Designing a minibinder for a YhcH/YjgK/YiaL family protein

The target is a YhcH/YjgK/YiaL family protein from Oscillospiraceae, possibly a single domain of it. The binding site is mostly loops, with a few strand residues alongside. All structures and binding effects described here come from computation, and none has been measured.

Target sequence: MVFDNMQNLARYHGLGERFRTALEWMAKADLTGAKSGDRLEIDGDNVFARYFEVDTHPAEGSMPEGHEHYADIQCLLEGEEAVGYALKAGRAPAKPYDPAGDIAFWDVPFSTIRLNPGDFYIVWPEDLHAPRIALGDPSPVRVLVVKVKLD

Starting binder, 69 residues: MSFWAKKIAKVLEEYKDDEEFKELLEKLQALYEKLKDKDDYKEALMELIDVLREFGDDAEEILFKFFAR

The two are predicted to dock like this:
């Protein structure tokens, strides 16, 4: 897992060429006119982003998610958000992995990490994350999710 | 209503006139009616997963609306 601020995106260019493509795009991204749920093309299915405007939700009952073929770069653009974090540690998901969405969910406890606007995290398949957790009452956030294909 | 019930509502509105996904949208509508008066994140997510998995790859476009990956 990486947790940092957008001021330091270039620090992570060495993770690989697709990560560099994603991080360089994030440094220059113009989201003017983007609508919630929009898919933003960067390098076909190898690197793409989705932009969201959603409300946060309580940590209680939340289940962290994991992926198999993509890493996530998740960035808080505006609002107050926390992310739940746990290592997968060989544990089985609550329901079978869904290859169509590259996703599964784990019914496991997690630690909560507060984001400020401009903070981002990177999670690999060994990392479980529960995004959009409220720090108090549910509130609106603007977020960017960049997907980087690992294989 | 839960986070996932709100997402179901948005997808139903976005695809309301779509004939390609008619059967999936009918199941999502039924699920929304079941969940709209509840505020249980885990229950809503577990049921949504079951509905989407029933359609496998046929749900792929709509699945990405829920699990923005």
């Amino acid at each position: 897992m990486v947790f940092d601020n957008m001021q330091n995106l270039a620090r992570y260019h060495g993770l690989g060429e697709r990560f560099r493509t994603a991080l360089e795009w994030m440094a220059k991204a113009d989201l003017t006119g983007a609508k919630s749920g929009d898919r933003l093309e960067i390098d076909g299915d190898n690197v793409f982003a989705r932009y969201f405007e959603v409300d946060t939700h309580p940590a209680e009952g939340s289940m962290p998610e994991g992926h198999e073929h993509y890493a996530d770069i998740q960035c808080l653009l505006e609002g107050e958000e926390a992310v739940g974090y746990a290592l997968k540690a060989g544990r089985a998901p609550a329901k079978p992995y869904d290859p169509a969405g590259d996703i599964a969910f784990w019914d496991v406890p997690f630690s909560t990490i507060r984001l400020n606007p401009g903070d981002f995290y990177i999670v690999w398949p060994e990392d479980l994350h529960a995004p959009r957790i409220a720090l108090g009452d549910p509130s609106p956030v603007r977020v960017l999710v960049v997907k980087v294909k690992l294989d | 209503m839960s986070f996932w019930a709100k997402k179901i509502a948005k997808v139903l509105e976005e695809y309301k006139d779509d004939e390609e996904f008619k059967e999936l949208l009918e199941k999502l509508q039924a699920l929304y009616e079941k969940l709209k008066d509840k505020d249980d994140y885990k229950e809503a997510l577990m049921e949504l997963i079951d509905v989407l998995r029933e359609f496998g790859d046929d749900a792929e476009e709509i699945l990405f609306k829920f699990f923005a990956r």

The binder's third helix lies across two target loops, one running through H57 and M63, the other through K95 and F105. Its fourth helix and tail reach target A100, G101 and the strand residues R50 and F52. Each design mutates the best binder so far, called the reference, and is compared with it.

Once G to V at binder position 56 is made, the predicted interaction is badly undermined. Both residues only graze target A100, while contacts with target V54, K95 and G101 disappear elsewhere. Glycine may let this binder loop take a shape that valine resists.

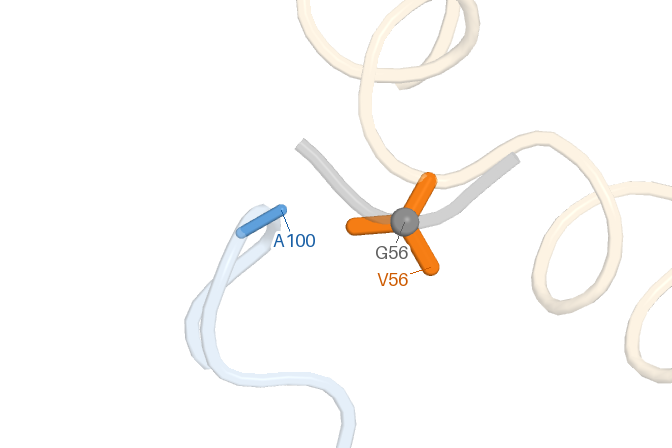
G to V at position 56 beside target A100, with the old side chain gray, the new one orange and the target blue. Dashes in these pictures mark polar contacts in a single prediction; the text goes by what most predictions agree on, which may be fewer bonds.

For Y to F at position 41, R to G at 53 and R to P at 69, the model expects binding to fall sharply. In the reference, binder Y41 rests against target H57, G61 and S62, and binder R53 hydrogen-bonds to the target's P96 backbone. Glycine cannot supply that bond, but the variant has no reliable placement, so the cause stays open.

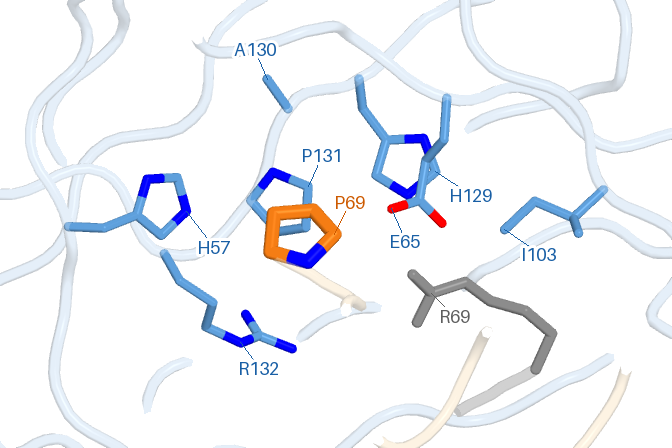
R to P at position 69, overlaid on the earlier pose near target E65, I103 and R132.

The complex with K to V at position 42, M to E at 46 and F to V at 67 is predicted to be far weaker than the reference. Its geometry is uncertain. The mutations remove binder K42's salt bridge to target D107, put a charge where methionine met target M63, A94 and K95, and shrink the side chain covering target I103 and F105.

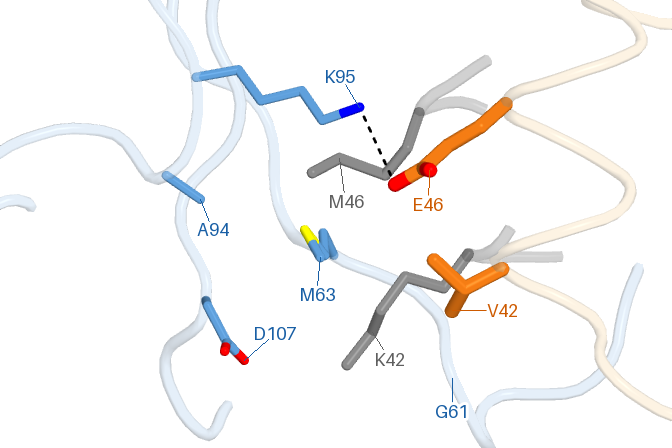
K to V at position 42 and M to E at 46, with target M63, A94, K95 and D107.

Once D to A at position 50, F to I at 67 and R to E at 69 are made, the modelled interaction is much weaker. The binder finds no convincing position. Alanine cannot keep the salt bridge to target K95, and isoleucine lacks the ring that met target F105, though neither loss is tested alone.

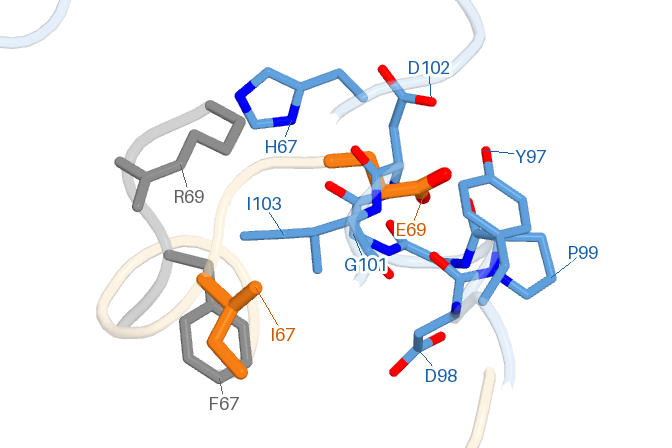
R to E at position 69 and F to I at 67, overlaid on the earlier pose near target H67, G101 and I103.

For Y to F at position 41 and L to F at 45, the model expects a steep drop in binding. It cannot place this variant with any certainty. Binder L45 sits against target M63 and F105, where a ring may be too bulky, but the missing hydroxyl at binder position 41 could also matter.

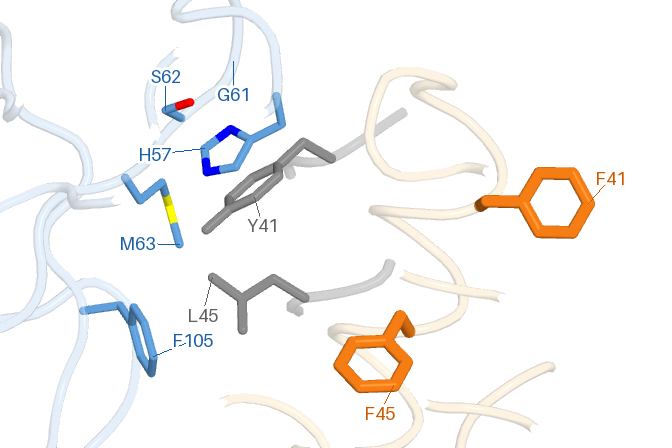
Y to F at position 41 and L to F at 45, overlaid on the earlier pose with target H57, M63 and F105.

The variant with K to R at position 65 is predicted to bind more tightly than the reference. The lysine in the fourth helix had no steady target contact, and arginine merely brushes target G37. Binder R69 gains a hydrogen bond to the target's G101 backbone, so the benefit may be indirect. This design becomes the reference.

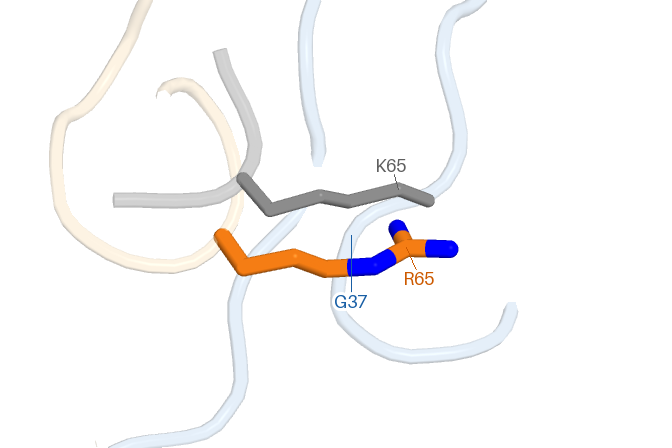
K to R at position 65, near target G37.

Once Y to E at position 41 and R to Q at 69 are made, the computed interaction is severely weakened. Glutamate only skims target P58, E60 and G61, and glutamine gives up the arginine's bond to target G101. The binder shifts, losing contacts with target M63, I103 and F105.

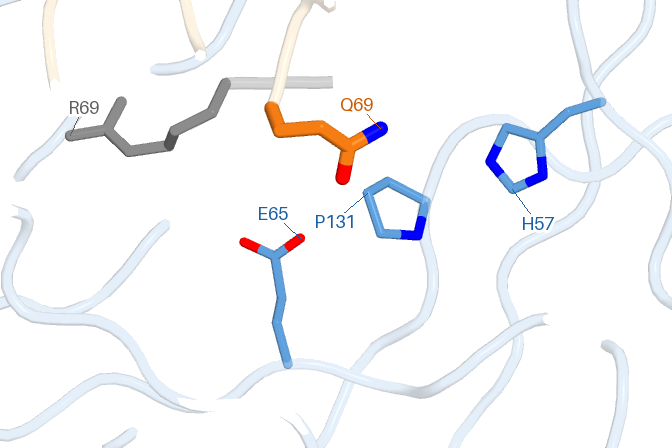
R to Q at position 69 near target H57, E65 and P131, with the old binder laid onto the new pose.

For Y to E at position 41 alone, the model expects binding to fall. The tyrosine's close fit with target H57, G61 and S62 is lost and the binder again shifts. An acid is probably unwelcome beside target E60 and the loop's backbone oxygens. The drop is smaller than before, suggesting that glutamine at binder position 69 added to the damage in that setting.

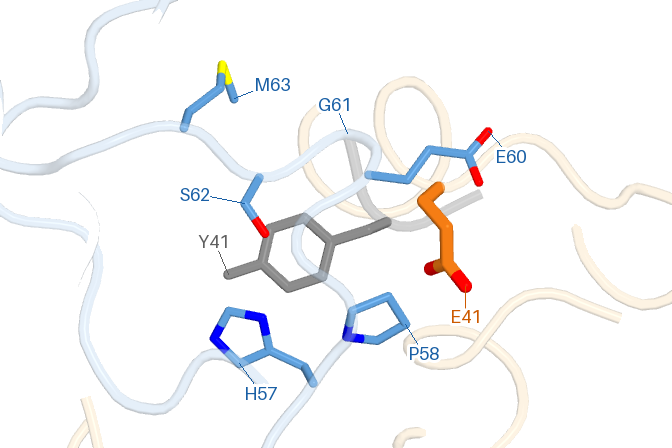
Y to E at position 41, against the target loop from H57 to M63.

The complex with F to N at position 3 and D to W at 50 is predicted to be much less stable. No trustworthy arrangement emerges. Asparagine removes the first helix's aromatic contact with target H57, and tryptophan puts a large neutral ring where an acid paired with target K95.

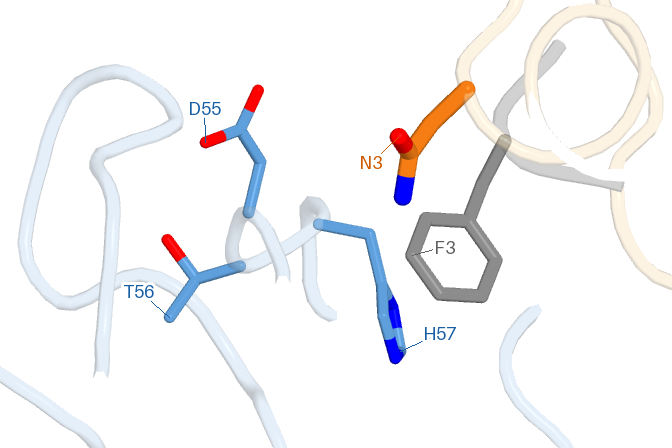
F to N at position 3, overlaid on the earlier pose near target D55, T56 and H57.

Once K to R at position 42 is made, the predicted interaction is greatly undermined. Arginine keeps the salt bridge to target D107 and the contact with target M63, but loses the lysine's close fit against target G61 and D107. Binder R69's bond to target G101 also goes. These modest changes do not fully explain so large a drop, but charge alone seems insufficient here.

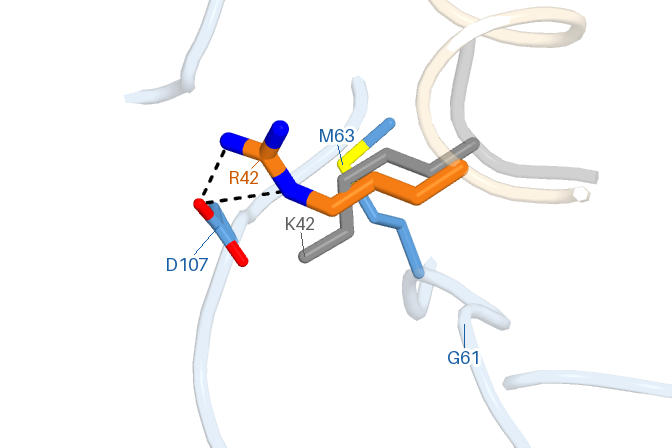
K to R at position 42, with target G61, M63 and D107.

For D to E at position 50, G to I at 56 and F to A at 67, the model expects far weaker binding. The binder's placement is unresolved. Glutamate retains the charge facing target K95, but isoleucine may strain the binder's loop, and alanine is too short to cover target I103 and F105 as phenylalanine did.

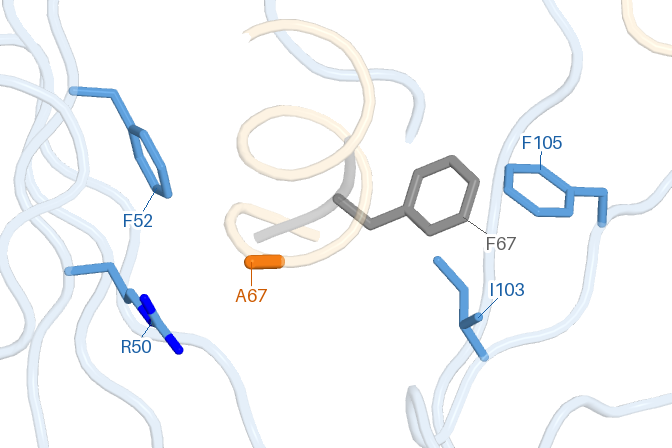
F to A at position 67, with target R50, F52, I103 and F105.

The variant with Y to R at position 41, I to S at 49 and L to R at 63 is predicted to bind more tightly. Binder R41 keeps the tyrosine's contacts and adds hydrogen bonds to target S62 and the backbone of target P58 and E60. Binder R63 forms a salt bridge with target D98, which leucine only grazed. Serine loosens the contact with target K95 and F105. The arginines plausibly outweigh that loss, though no mutation is isolated. All three enter the reference.

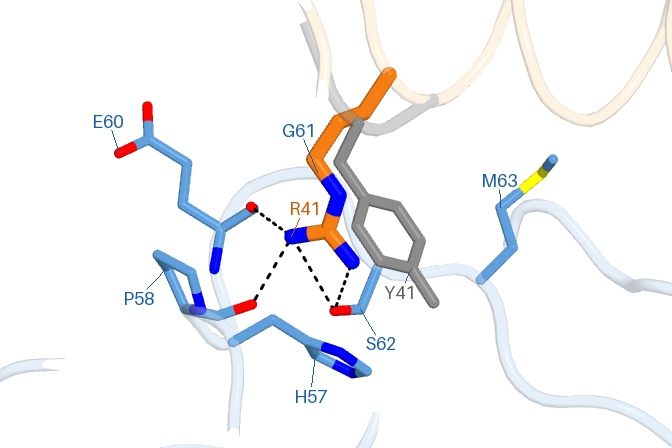
Y to R at position 41, with target H57, P58, E60, G61 and S62.

Once F to L at position 64 and R to Q at 69 are made, the modelled interaction is strengthened. Leucine stays against target R50 but leaves target G37. Glutamine trades the bond to target G101 for light contacts around target F52, E65 and K147. The contacts offer no clear explanation, although removing a positive charge near target R50 and K147 might help now that the binder has changed elsewhere. Both mutations are carried forward.

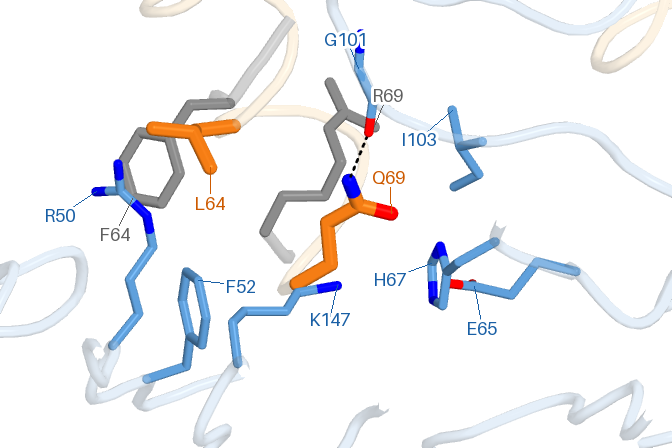
R to Q at position 69 and F to L at 64, with target R50, F52, E65 and K147.

For R to E at position 41, L to K at 45 and Q to R at 69, the model expects binding to fall a long way. Glutamate loses the arginine's hydrogen bonds to the target loop around E60. Lysine bonds to the target's M63 backbone but brings charge to a greasy patch, and the restored arginine lies against target I103. The result fits the earlier trouble with an acid at binder position 41.

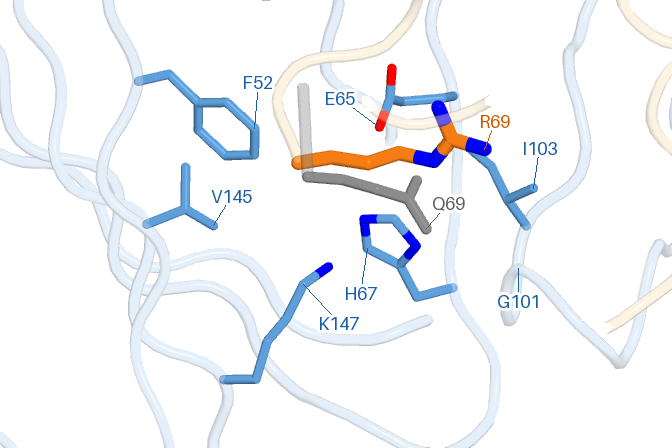
Q to R at position 69, near target F52, I103 and K147.

The complex with R to K at position 63 is predicted to be far weaker than the reference. Lysine keeps the salt bridge to target D98 but no longer lies against target A100 and G101. Binder A68 also loses a backbone hydrogen bond to target R132. Arginine's broad, flat tip probably provides a fit that lysine cannot.

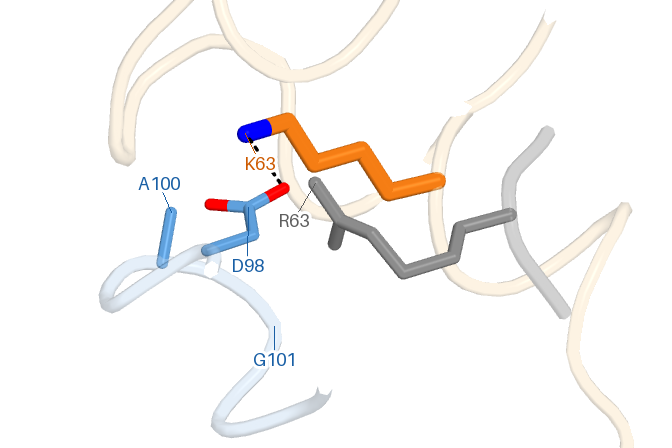
R to K at position 63, with target D98, A100 and G101.

Once D to T at position 50, L to Q at 52 and R to D at 63 are made, the predicted interaction deteriorates sharply. The model settles on no dependable pose. The mutations remove the charged partners of target K95 and D98 and put an acid where it could repel the latter. Binder L52 had only glancing contact with the target.

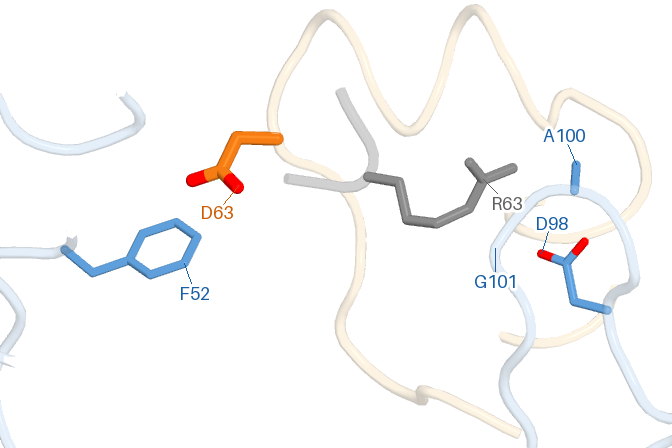
R to D at position 63, overlaid on the earlier pose with target D98, A100 and G101.

For F to Q at position 3, M to T at 46 and F to L at 67, the model expects a large loss of binding. With the placement in doubt, only the old contacts offer clues. The replaced residues covered target H57, A94, K95 and F105, and each substitute offers less nonpolar surface.

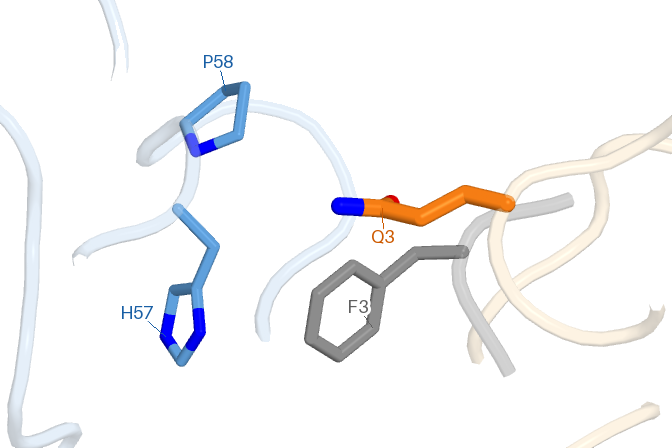
F to Q at position 3, overlaid on the earlier pose near target H57 and P58.

The variant with R to Y at position 53 is predicted to bind much less tightly. Tyrosine touches target D98 and I103 but loses the hydrogen bond to the target's P96 backbone. Binder R63's salt bridge to target D98 disappears too, suggesting that the ring disturbs its neighbors. New contacts elsewhere do not compensate.

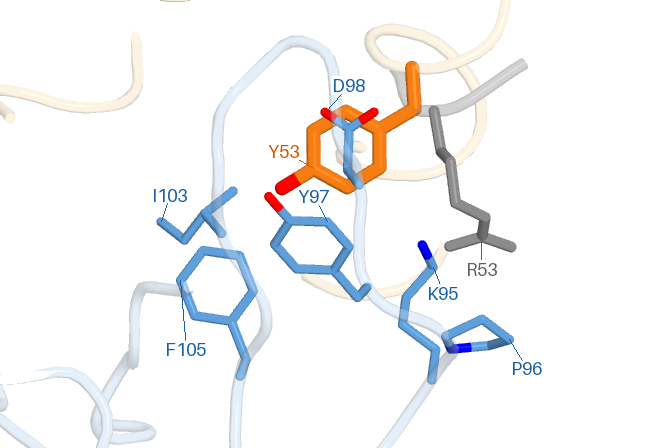
R to Y at position 53, with target P96, D98 and I103.

Once R to T at position 41, G to W at 56 and Q to S at 69 are made, the computed interaction is heavily undermined. Tryptophan gains contact with target A100, G101 and I103, and serine hydrogen-bonds to target E65. However, threonine loses the arginine's hydrogen bonds, and binder R63 parts from target D98, perhaps displaced by the tryptophan.

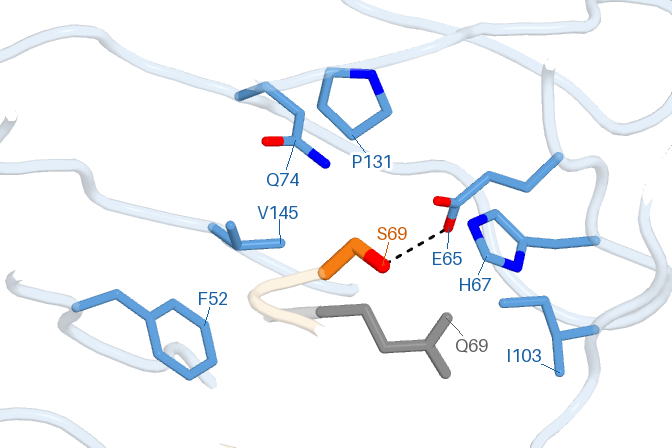
Q to S at position 69, near target F52, E65 and H67.

The best design overall is the reference that carries R41, S49, R63, L64, R65 and Q69. It is predicted to bind far better than the starting binder, with a confidently modelled interface.

Final binder: MSFWAKKIAKVLEEYKDDEEFKELLEKLQALYEKLKDKDDRKEALMELSDVLREFGDDAEEIRLRFFAQ

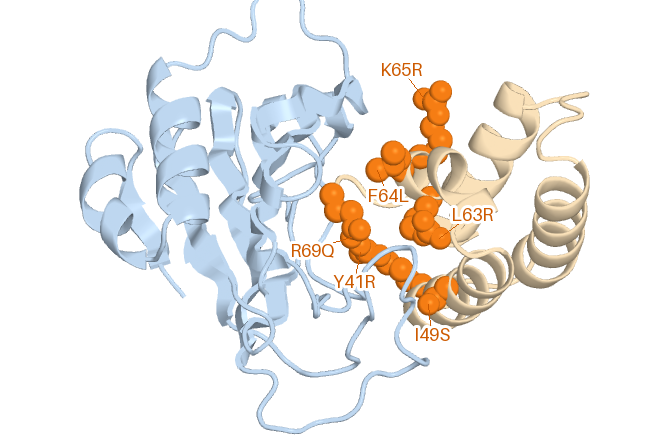
The final complex, with the target pale blue, the binder pale orange and the mutated side chains as orange spheres.

The predictions favor a binder that holds both target loops with well-fitted charged side chains. On one side, binder R41 donates hydrogen bonds around target P58, E60 and S62, while binder K42 pairs with target D107. On the other, binder R53 bonds to the target's P96 backbone, binder R63 pairs with target D98, and binder D50 meets target K95. Binder E60 adds a salt bridge to target R50.

The favored design also keeps nonpolar side chains at binder F3, L45, M46, L64 and F67, which between them cover target H57, M63, A94, R50 and F105. Support for these, and for binder D50, is less direct, because they only ever change alongside other positions.

The predictions argue against an acid at binder position 41, tyrosine at 53 and valine in place of glycine at 56. They also discourage treating lysine and arginine as interchangeable: binder position 42 prefers lysine, while 63 and 65 prefer arginine. On this target, keeping a salt bridge does not guarantee keeping the predicted affinity.